The target is flavodoxin.

Target sequence: MNKPLVAYFSASGTTAKAAAVLAQATKADIYEIVPETPYTPADLDWTDRSSRTTKEKNDPSFRPAIGSKSLDVSPYDTIYLGFPIWWYTAPSIIKTFLESHDFSGKTIVLFATSGGSGLGSTAKDLQPSCPGATIKSGKLLNGRQTVESATKWLNSFK

Starting binder, a 92-residue minibinder: SEELLKFFKEVFELMKKLMDEFEKSGGLGDKNYKTIKKAVRKKYRDEFQSLTKKEAEALMAFFEEKMKGLSEEQAKIIYYVIYSIFFGEEYE

Structure prediction before any mutation:
């Protein structure tokens, strides 16, 4: 079995903590999806109709640029893809990530953190960005995660 | 659906009850938002996690209409609580 990849975007660090635990539990390589232009608190202010998050919500074709180091996905058969849930789906940068690589033939397992929403139909929403991949709706990893809790989920997950 | 509308009404009634209690006991302010958010998410965790996008949009429309009948202070708190469920990285 090839070593998996844990790839994630995190705006405030909560998703990053979940990703780190998951990478430890799976012995995965880890990759942070970093926006070229980082999100500021003002950018994340959903009460402001002119904020970056509001503009991005209202433009489904928007693709924020990634500033992270180049990634070669060819060694990985399984990718755990993590993000905060924004507006009941993945942040647009996740589509940038998926569209920047060839995931055909690979399995992508979603995980997320949120303010209370679930993954819903996010896997279906992301499928057009990674043709030929199998996307599985994995788990909402809200709250404290441990290697034990992550391993328990992975053992029950098919 | 009738079950979905019942859920929306129950959430609104819980939030309204808590906001009214805060107003009676010391006034309503931004600090009460976290307490109300925590109570709503604890009671309805599974329901919020199970919403589809269309159901979440319906919930937002329901609350936007209910807010029209509220004071500015109460409407602000409902807005913050409901929208924080849809946007954010932290559950707490």
């Amino acid at each position: 079995m090839n070593k998996p990849l844990v790839a994630y975007f995190s705006a405030s660090g909560t998703t990053a903590k979940a990703a780190a635990v998951l990478a430890q539990a799976t012995k995965a390589d880890i990759y942070e999806i970093v926006p070229e232009t980082p999100y500021t608190p003002a950018d994340l202010d959903w009460t402001d109709r002119s904020s970056r998050t509001t503009k991005e919500k209202n433009d489904p074709s928007f693709r924020p640029a990634i500033g992270s180091k180049s990634l070669d996905v060819s060694p990985y058969d399984t990718i755990y893809l993590g993000f905060p849930i924004w507006w009941y789906t993945a942040p647009s940068i996740i589509k940038t990530f998926l569209e920047s690589h060839d995931f055909s033939g690979k399995t992508i397992v979603l995980f997320a953190t949120s303010g209370g929403s679930g993954l819903g139909s996010t896997a279906k929403d992301l499928q057009p960005s990674c043709p030929g991949a199998t996307i599985k709706s994995g788990k909402l990893l809200n709250g404290r995660q441990t290697v034990e809790s992550a391993t328990k989920w992975l053992n029950s997950f098919k | 659906s009738e079950e979905l509308l019942k859920f929306f009404k129950e959430v609104f009634e819980l939030m309204k009850k808590l906001m009214d209690e805060f107003e009676k006991s010391g006034g309503l302010g931004d600090k009460n938002y976290k307490t109300i958010k925590k109570a709503v998410r604890k009671k309805y965790r599974d329901e919020f996690q199970s919403l589809t996008k269309k159901e979440a949009e319906a919930l937002m429309a329901f609350f936007e209409e209910k807010m029209k009948g509220l004071s500015e202070e109460q409407a602000k708190i409902i807005y913050y609580v409901i929208y924080s469920i849809f946007f954010g990285e932290e559950y707490e």

Every structure and every binding effect described here was computed from predicted structures; none was measured.

### Variant 1: Q49E

The first variant carried a single replacement, Q49E, in the binder's helix 2. It was a better predicted binder than the starting design, so E49 was carried forward into the baseline. Q49 had packed against the target's L140, and E49 did the same. The replacement swaps a neutral amide for a negatively charged carboxylate of similar size, but the contacts show no new partner for that charge and don't explain the gain.

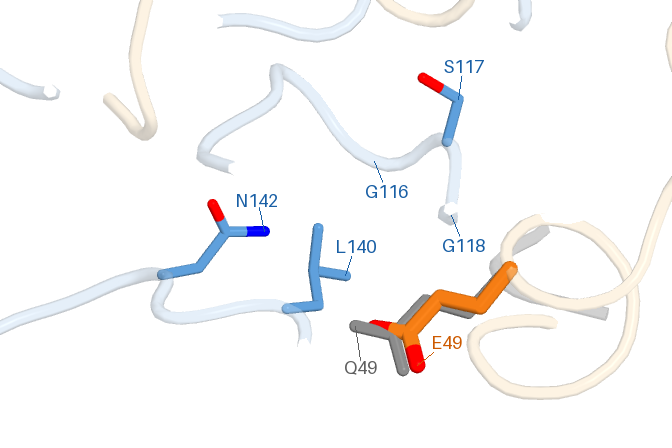
Q49E in close-up, with the old side chain in gray, the new one in orange and the target's G116, S117, G118, L140 and N142 in blue. In every panel, a dashed line is a polar contact in that particular model; only those that persist from model to model count as bonds in the text.

### Variant 2: E64L + Y91D

E64L lies in helix 3 and Y91D in the tail after helix 4. Together they made a far better predicted binder, and both joined the baseline. E64 had no steady partner on the target, whereas L64 packed against W46 and T47. Y91 had packed on G116 and N142 and paired with S114 backbone to backbone; D91 made only slight contact with T14. A likely contributor is the greasy leucine, which suits the tryptophan's aromatic face better than a charged glutamate does. The two replacements were not separated, so neither can claim the gain.

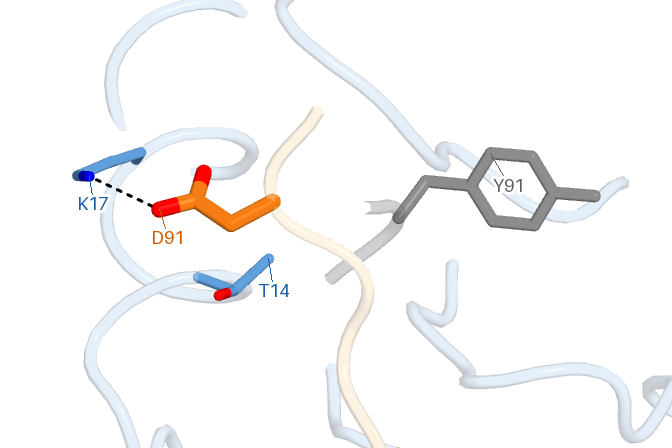
Y91D in close-up, with the old binder laid onto the new pose and the target's T14 and K17 drawn.

### Variant 3: A56G + E90S

A56G sits in helix 3, E90S in the tail. This variant was less likely to bind, by the model, and the baseline stood. A56 had packed on the target's Y88, which G56 hardly reached. E90 had packed on G115 and shared a backbone-to-backbone hydrogen bond with S114; S90 kept only faint contacts there. Both replacements shorten a side chain, and the lost contact may account for the decline, though the share of each is unknown.

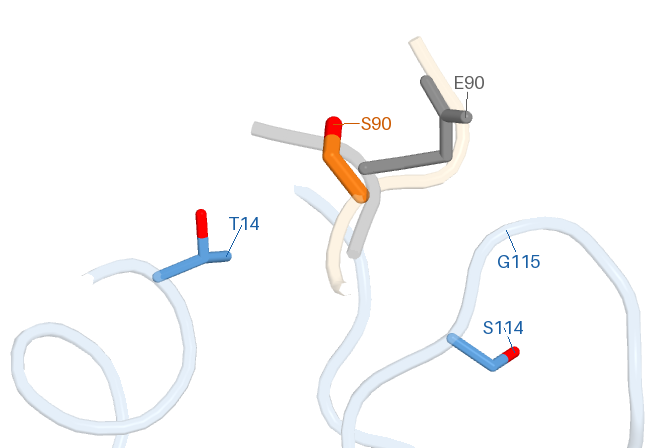
E90S in close-up, with the target's T14, S114 and G115.

### Variant 4: Y79V + E89S

With Y79V in helix 4 and E89S in the tail, the modelled interaction got much weaker, and neither replacement was kept. Y79 had hydrogen-bonded to the target's D45 and packed on D45, W46 and T47, while V79 only grazed W46. E89 had hydrogen-bonded to S12, T15 and T113 and packed on T14 and P84; S89 lost all of this. Valine cannot hydrogen-bond through its side chain, and serine is shorter than glutamate and uncharged, so the pair probably cost much of the polar network at this edge of the site.

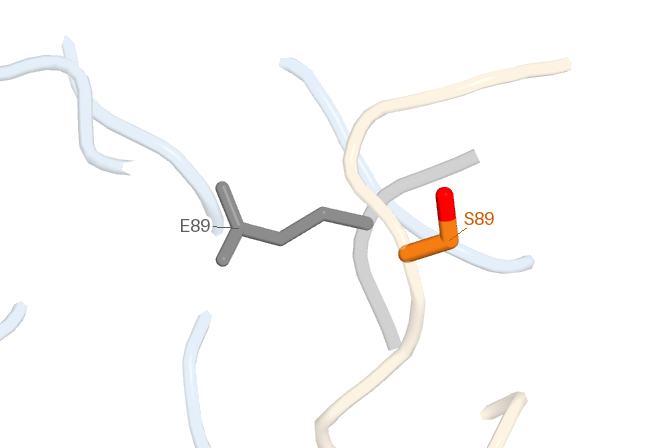
E89S in close-up, with the old binder laid onto the new pose; no target residue is near enough to be drawn.

### Variant 5: M60I + I78L + I85V

M60I is in helix 3; I78L and I85V are in helix 4. The result was a far poorer predicted binder, and the baseline was unchanged. Yet the contacts at these positions held up: I60 still packed on W46 and W87, L78 gained packing on W46, and V85 still packed on Y88 and kept its backbone hydrogen bond to S117. Elsewhere, F86 lost its contact with W46 and E89 lost a hydrogen bond to S12. These modest shifts don't explain so large a drop.

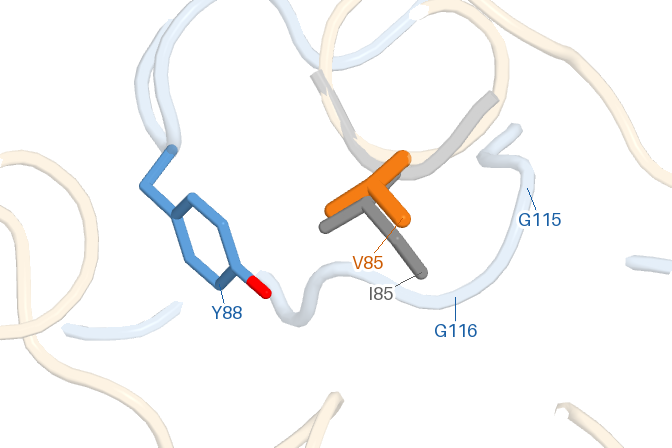
I85V in close-up, with the target's Y88, G115 and G116.

### Variant 6: K37Y + S84Q + F87L

K37Y falls in helix 2, S84Q and F87L in helix 4. The trio was a better predicted binder than the baseline, and all three replacements were carried forward. K37 had no steady partner; the side chain of Y37 hydrogen-bonded to the backbone of G115 and packed on it, while R41 gave up its own contacts with that glycine. Q84, like S84, made only light contact. L87 kept its packing on W86 and W87 and gained W46, but lost L44 and T53. Tyrosine offers both an aromatic ring and a hydroxyl, which may have helped at G115, but the three effects can't be told apart.

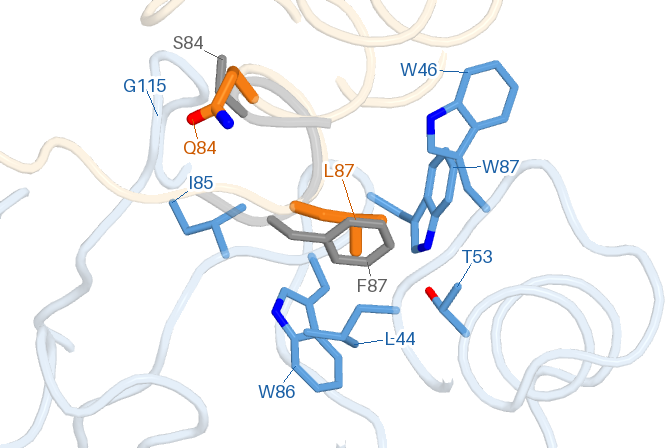
F87L and S84Q in close-up, with the target's L44, W46, T53, I85, W86, W87 and G115.

### Variant 7: L64F + Y83K + F86M

L64F is in helix 3, Y83K and F86M in helix 4. By the model this variant was less likely to bind, and the baseline stayed put. F64 lost the packing on W46 that L64 had provided. K83 still packed on W46 but no longer on L44. M86 held every contact of F86: packing on W87 and Y88, and the backbone pairing with W87. The weakening may reflect nonpolar contact lost at positions 64 and 83, where a larger ring and a charged chain respectively covered less of the target.

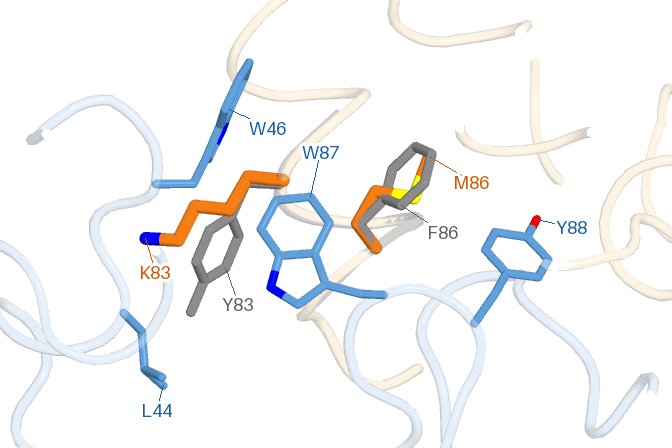
F86M and Y83K in close-up, with the target's L44, W46, W87 and Y88.

### Variant 8: E49H + I82Y + L87I

E49H is in helix 2, while I82Y and L87I are in helix 4. This was a much poorer predicted binder, and nothing was carried forward. H49 kept the packing on L140 and the backbone pairing with G116, and I87 kept its contacts with W46, W86 and W87. The clear local change was at position 82: I82 had packed on W46, and Y82 had no steady contact. The bulkier, more polar tyrosine may have fitted poorly there, though the other two replacements could also have contributed.

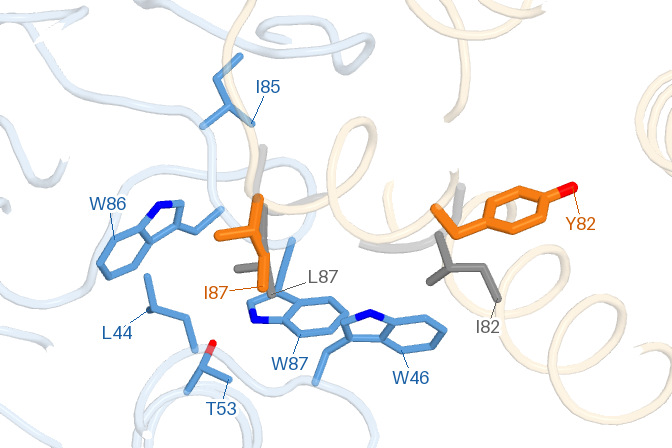
L87I and I82Y in close-up, with the target's L44, W46, T53, I85, W86 and W87.

### Variant 9: M60N + M67L + Y79K

M60N and M67L belong to helix 3, Y79K to helix 4. The variant was predicted to bind about as well as the baseline, which was retained. N60 still packed on W87, and L67 gained packing on W46. K79 gave up packing on W46 but formed a salt bridge with the target's D45 and still touched T47. The opposite charges of lysine and aspartate may have offset the lost aromatic ring.

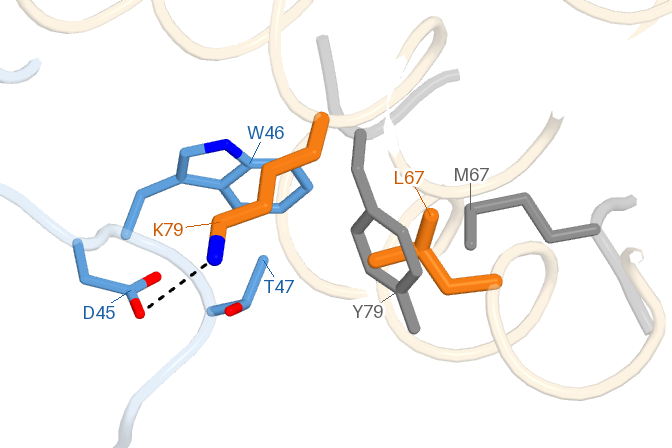
Y79K and M67L in close-up, with the target's D45, W46 and T47.

### Variant 10: L51W + Q84S

L51W lies in the loop between helices 2 and 3, and Q84S restores the original serine in helix 4. The modelled interaction became far weaker, so the baseline held. W51 still packed on Y88, as L51 had, and S84 made only slight contacts, as Q84 had. Around them, Y79 and I82 both lost their packing on W46. Tryptophan is much larger than leucine and may have disturbed the fit nearby, but Q84S came along with it.

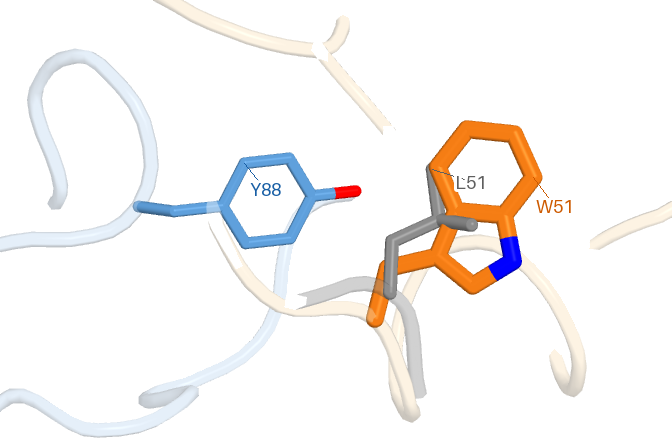
L51W in close-up, with the target's Y88.

### Variant 11: T52S + I82M + E90S

T52S is in the loop before helix 3, I82M in helix 4, and E90S, seen before beside A56G, in the tail. Here the variant was a better predicted binder, and all three replacements entered the baseline. S52 touched Y88 as lightly as T52 had, and M82 kept the packing on W46. S90 exchanged E90's backbone pairing with S114 and packing on N142 for packing on T14. Elsewhere, K53 gained a salt bridge with the target's D125, a pairing of opposite charges that may have helped.

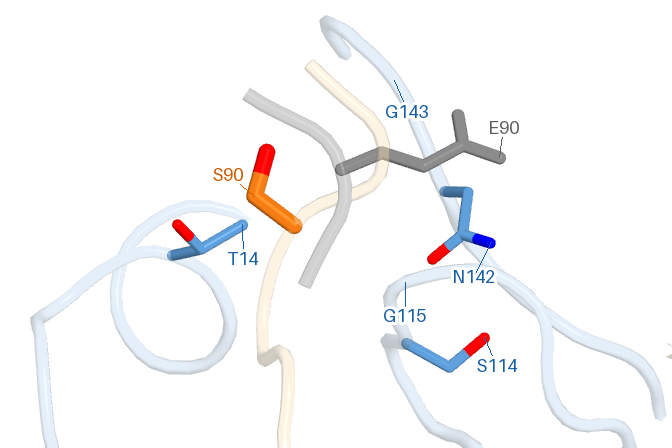
E90S in close-up, with the target's T14, S114, G115, N142 and G143.

### Variant 12: R41V + E57Q + Q84N

R41V is in helix 2, E57Q in helix 3 and Q84N in helix 4. The prediction barely moved, and the baseline was kept. V41 brushed G115 just as R41 had, and N84 was as peripheral as Q84. The binder's E57 had formed a salt bridge with the target's K57; Q57 replaced it with a hydrogen bond and still packed there. A neutral amide can still hydrogen-bond to lysine, which may be why little was lost.

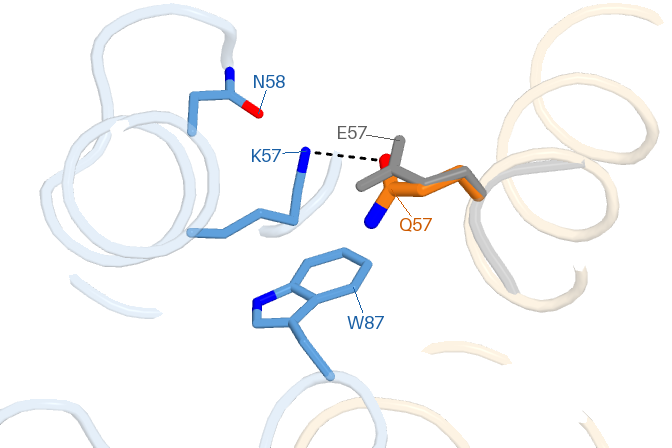
E57Q in close-up, with the target's K57, N58 and W87.

### Variant 13: Y83L + G88Q

Y83L sits in helix 4 and G88Q just after it. The pair made a poorer predicted binder, and the baseline remained. L83 still packed on L44 and W46, and Q88 kept the backbone pairing with G115. The losses lay nearby: Y79 no longer hydrogen-bonded to D45, and E89 lost contacts with T14 and T15. Those polar losses may be the reason, but the contacts don't show which replacement caused them.

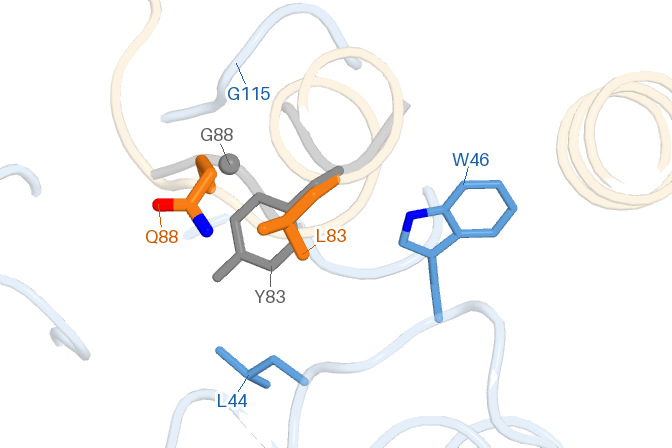
G88Q and Y83L in close-up, with the target's L44, W46 and G115.

### Variant 14: E49S + D91Q

With E49S in helix 2 and D91Q in the tail, predicted binding was about the same, and the baseline stood. S49 lost the packing on L140 but kept the backbone pairing with G116 and G118. Q91 lost D91's backbone pairing with S114, held on to N142 and gained G115. The small serine could preserve the backbone bonds because they don't depend on the side chain.

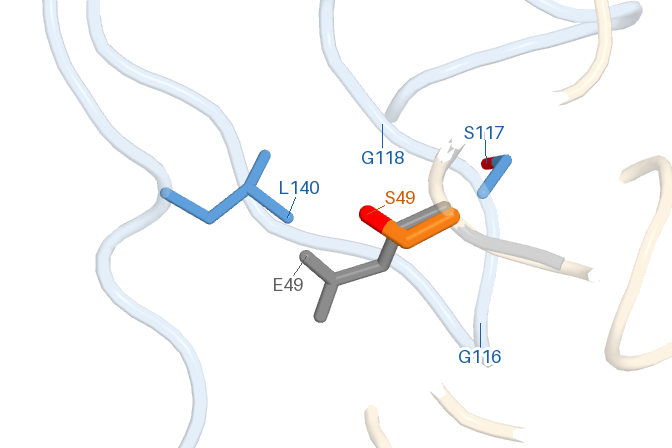
E49S in close-up, with the target's G116, S117, G118 and L140.

### Variant 15: I85Q + F86A

Both replacements are in helix 4. The outcome was a far poorer predicted binder, and neither was kept. I85 had packed on Y88; Q85 lost that packing, though its backbone now paired with S117. F86 had packed on W46 and W87; A86 lost W46, picked up Y88 and kept the backbone pairing with W87. Replacing two large nonpolar side chains with a polar one and a tiny one probably removed greasy contact that the added backbone bonds did not repay.

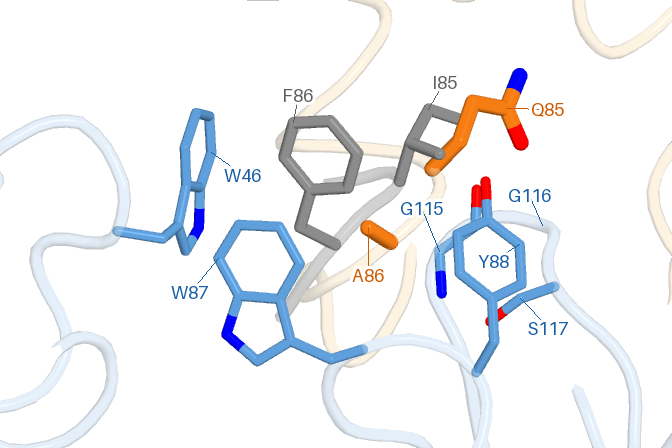
F86A and I85Q in close-up, with the target's W46, W87, Y88, G115, G116 and S117.

### The final design

The baseline after the last variant was the best design overall, and a far better predicted binder than the start. It carries K37Y, Q49E, T52S, E64L, I82M, S84Q, F87L, E90S and Y91D.

Final binder: SEELLKFFKEVFELMKKLMDEFEKSGGLGDKNYKTIYKAVRKKYRDEFESLSKKEAEALMAFFLEKMKGLSEEQAKIIYYVMYQIFLGESDE

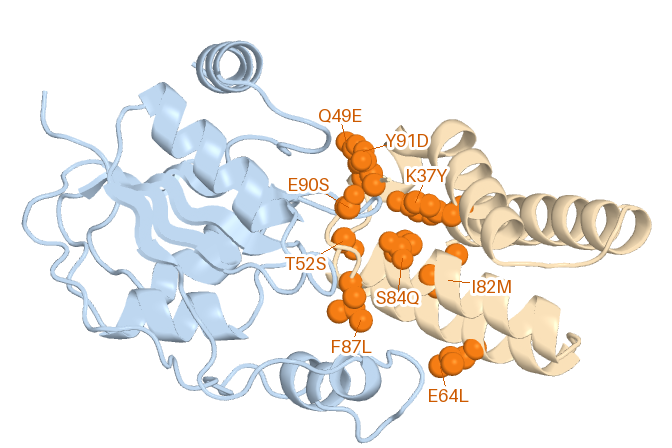
The whole final complex, with the target in pale blue, the binder in pale orange and the side chains that differ from the start as orange spheres.

### What this target wants from a binder

The predictions favor a nonpolar face set against the target's W46, W86, W87 and Y88. Helix 3 contributes M60, L64 and M67; helix 4 contributes M82, Y83, I85, F86 and L87. Leucine did better than phenylalanine at 64 in the company tested, and isoleucine or methionine better than tyrosine at 82. Position 85 seems to want an intact isoleucine, since variants with valine or glutamine there fell sharply, always alongside other changes.

Around that face, polar partners matter. Position 79 needs a side chain that can engage D45: tyrosine does, lysine may, and valine appears poor. E89 reaches the S10–T15 loop, and shortening it to serine looks risky. Y37 serves G115, and K53 can pair with D125. At 49, glutamate was favored over glutamine on its own, though serine was tolerated alongside D91Q.

Best avoided are tryptophan at 51, and polar or very small replacements at 85 and 86, with the caveat that each was tested in combination. E90S fared differently in different company, a reminder that a replacement's predicted effect can depend on what surrounds it.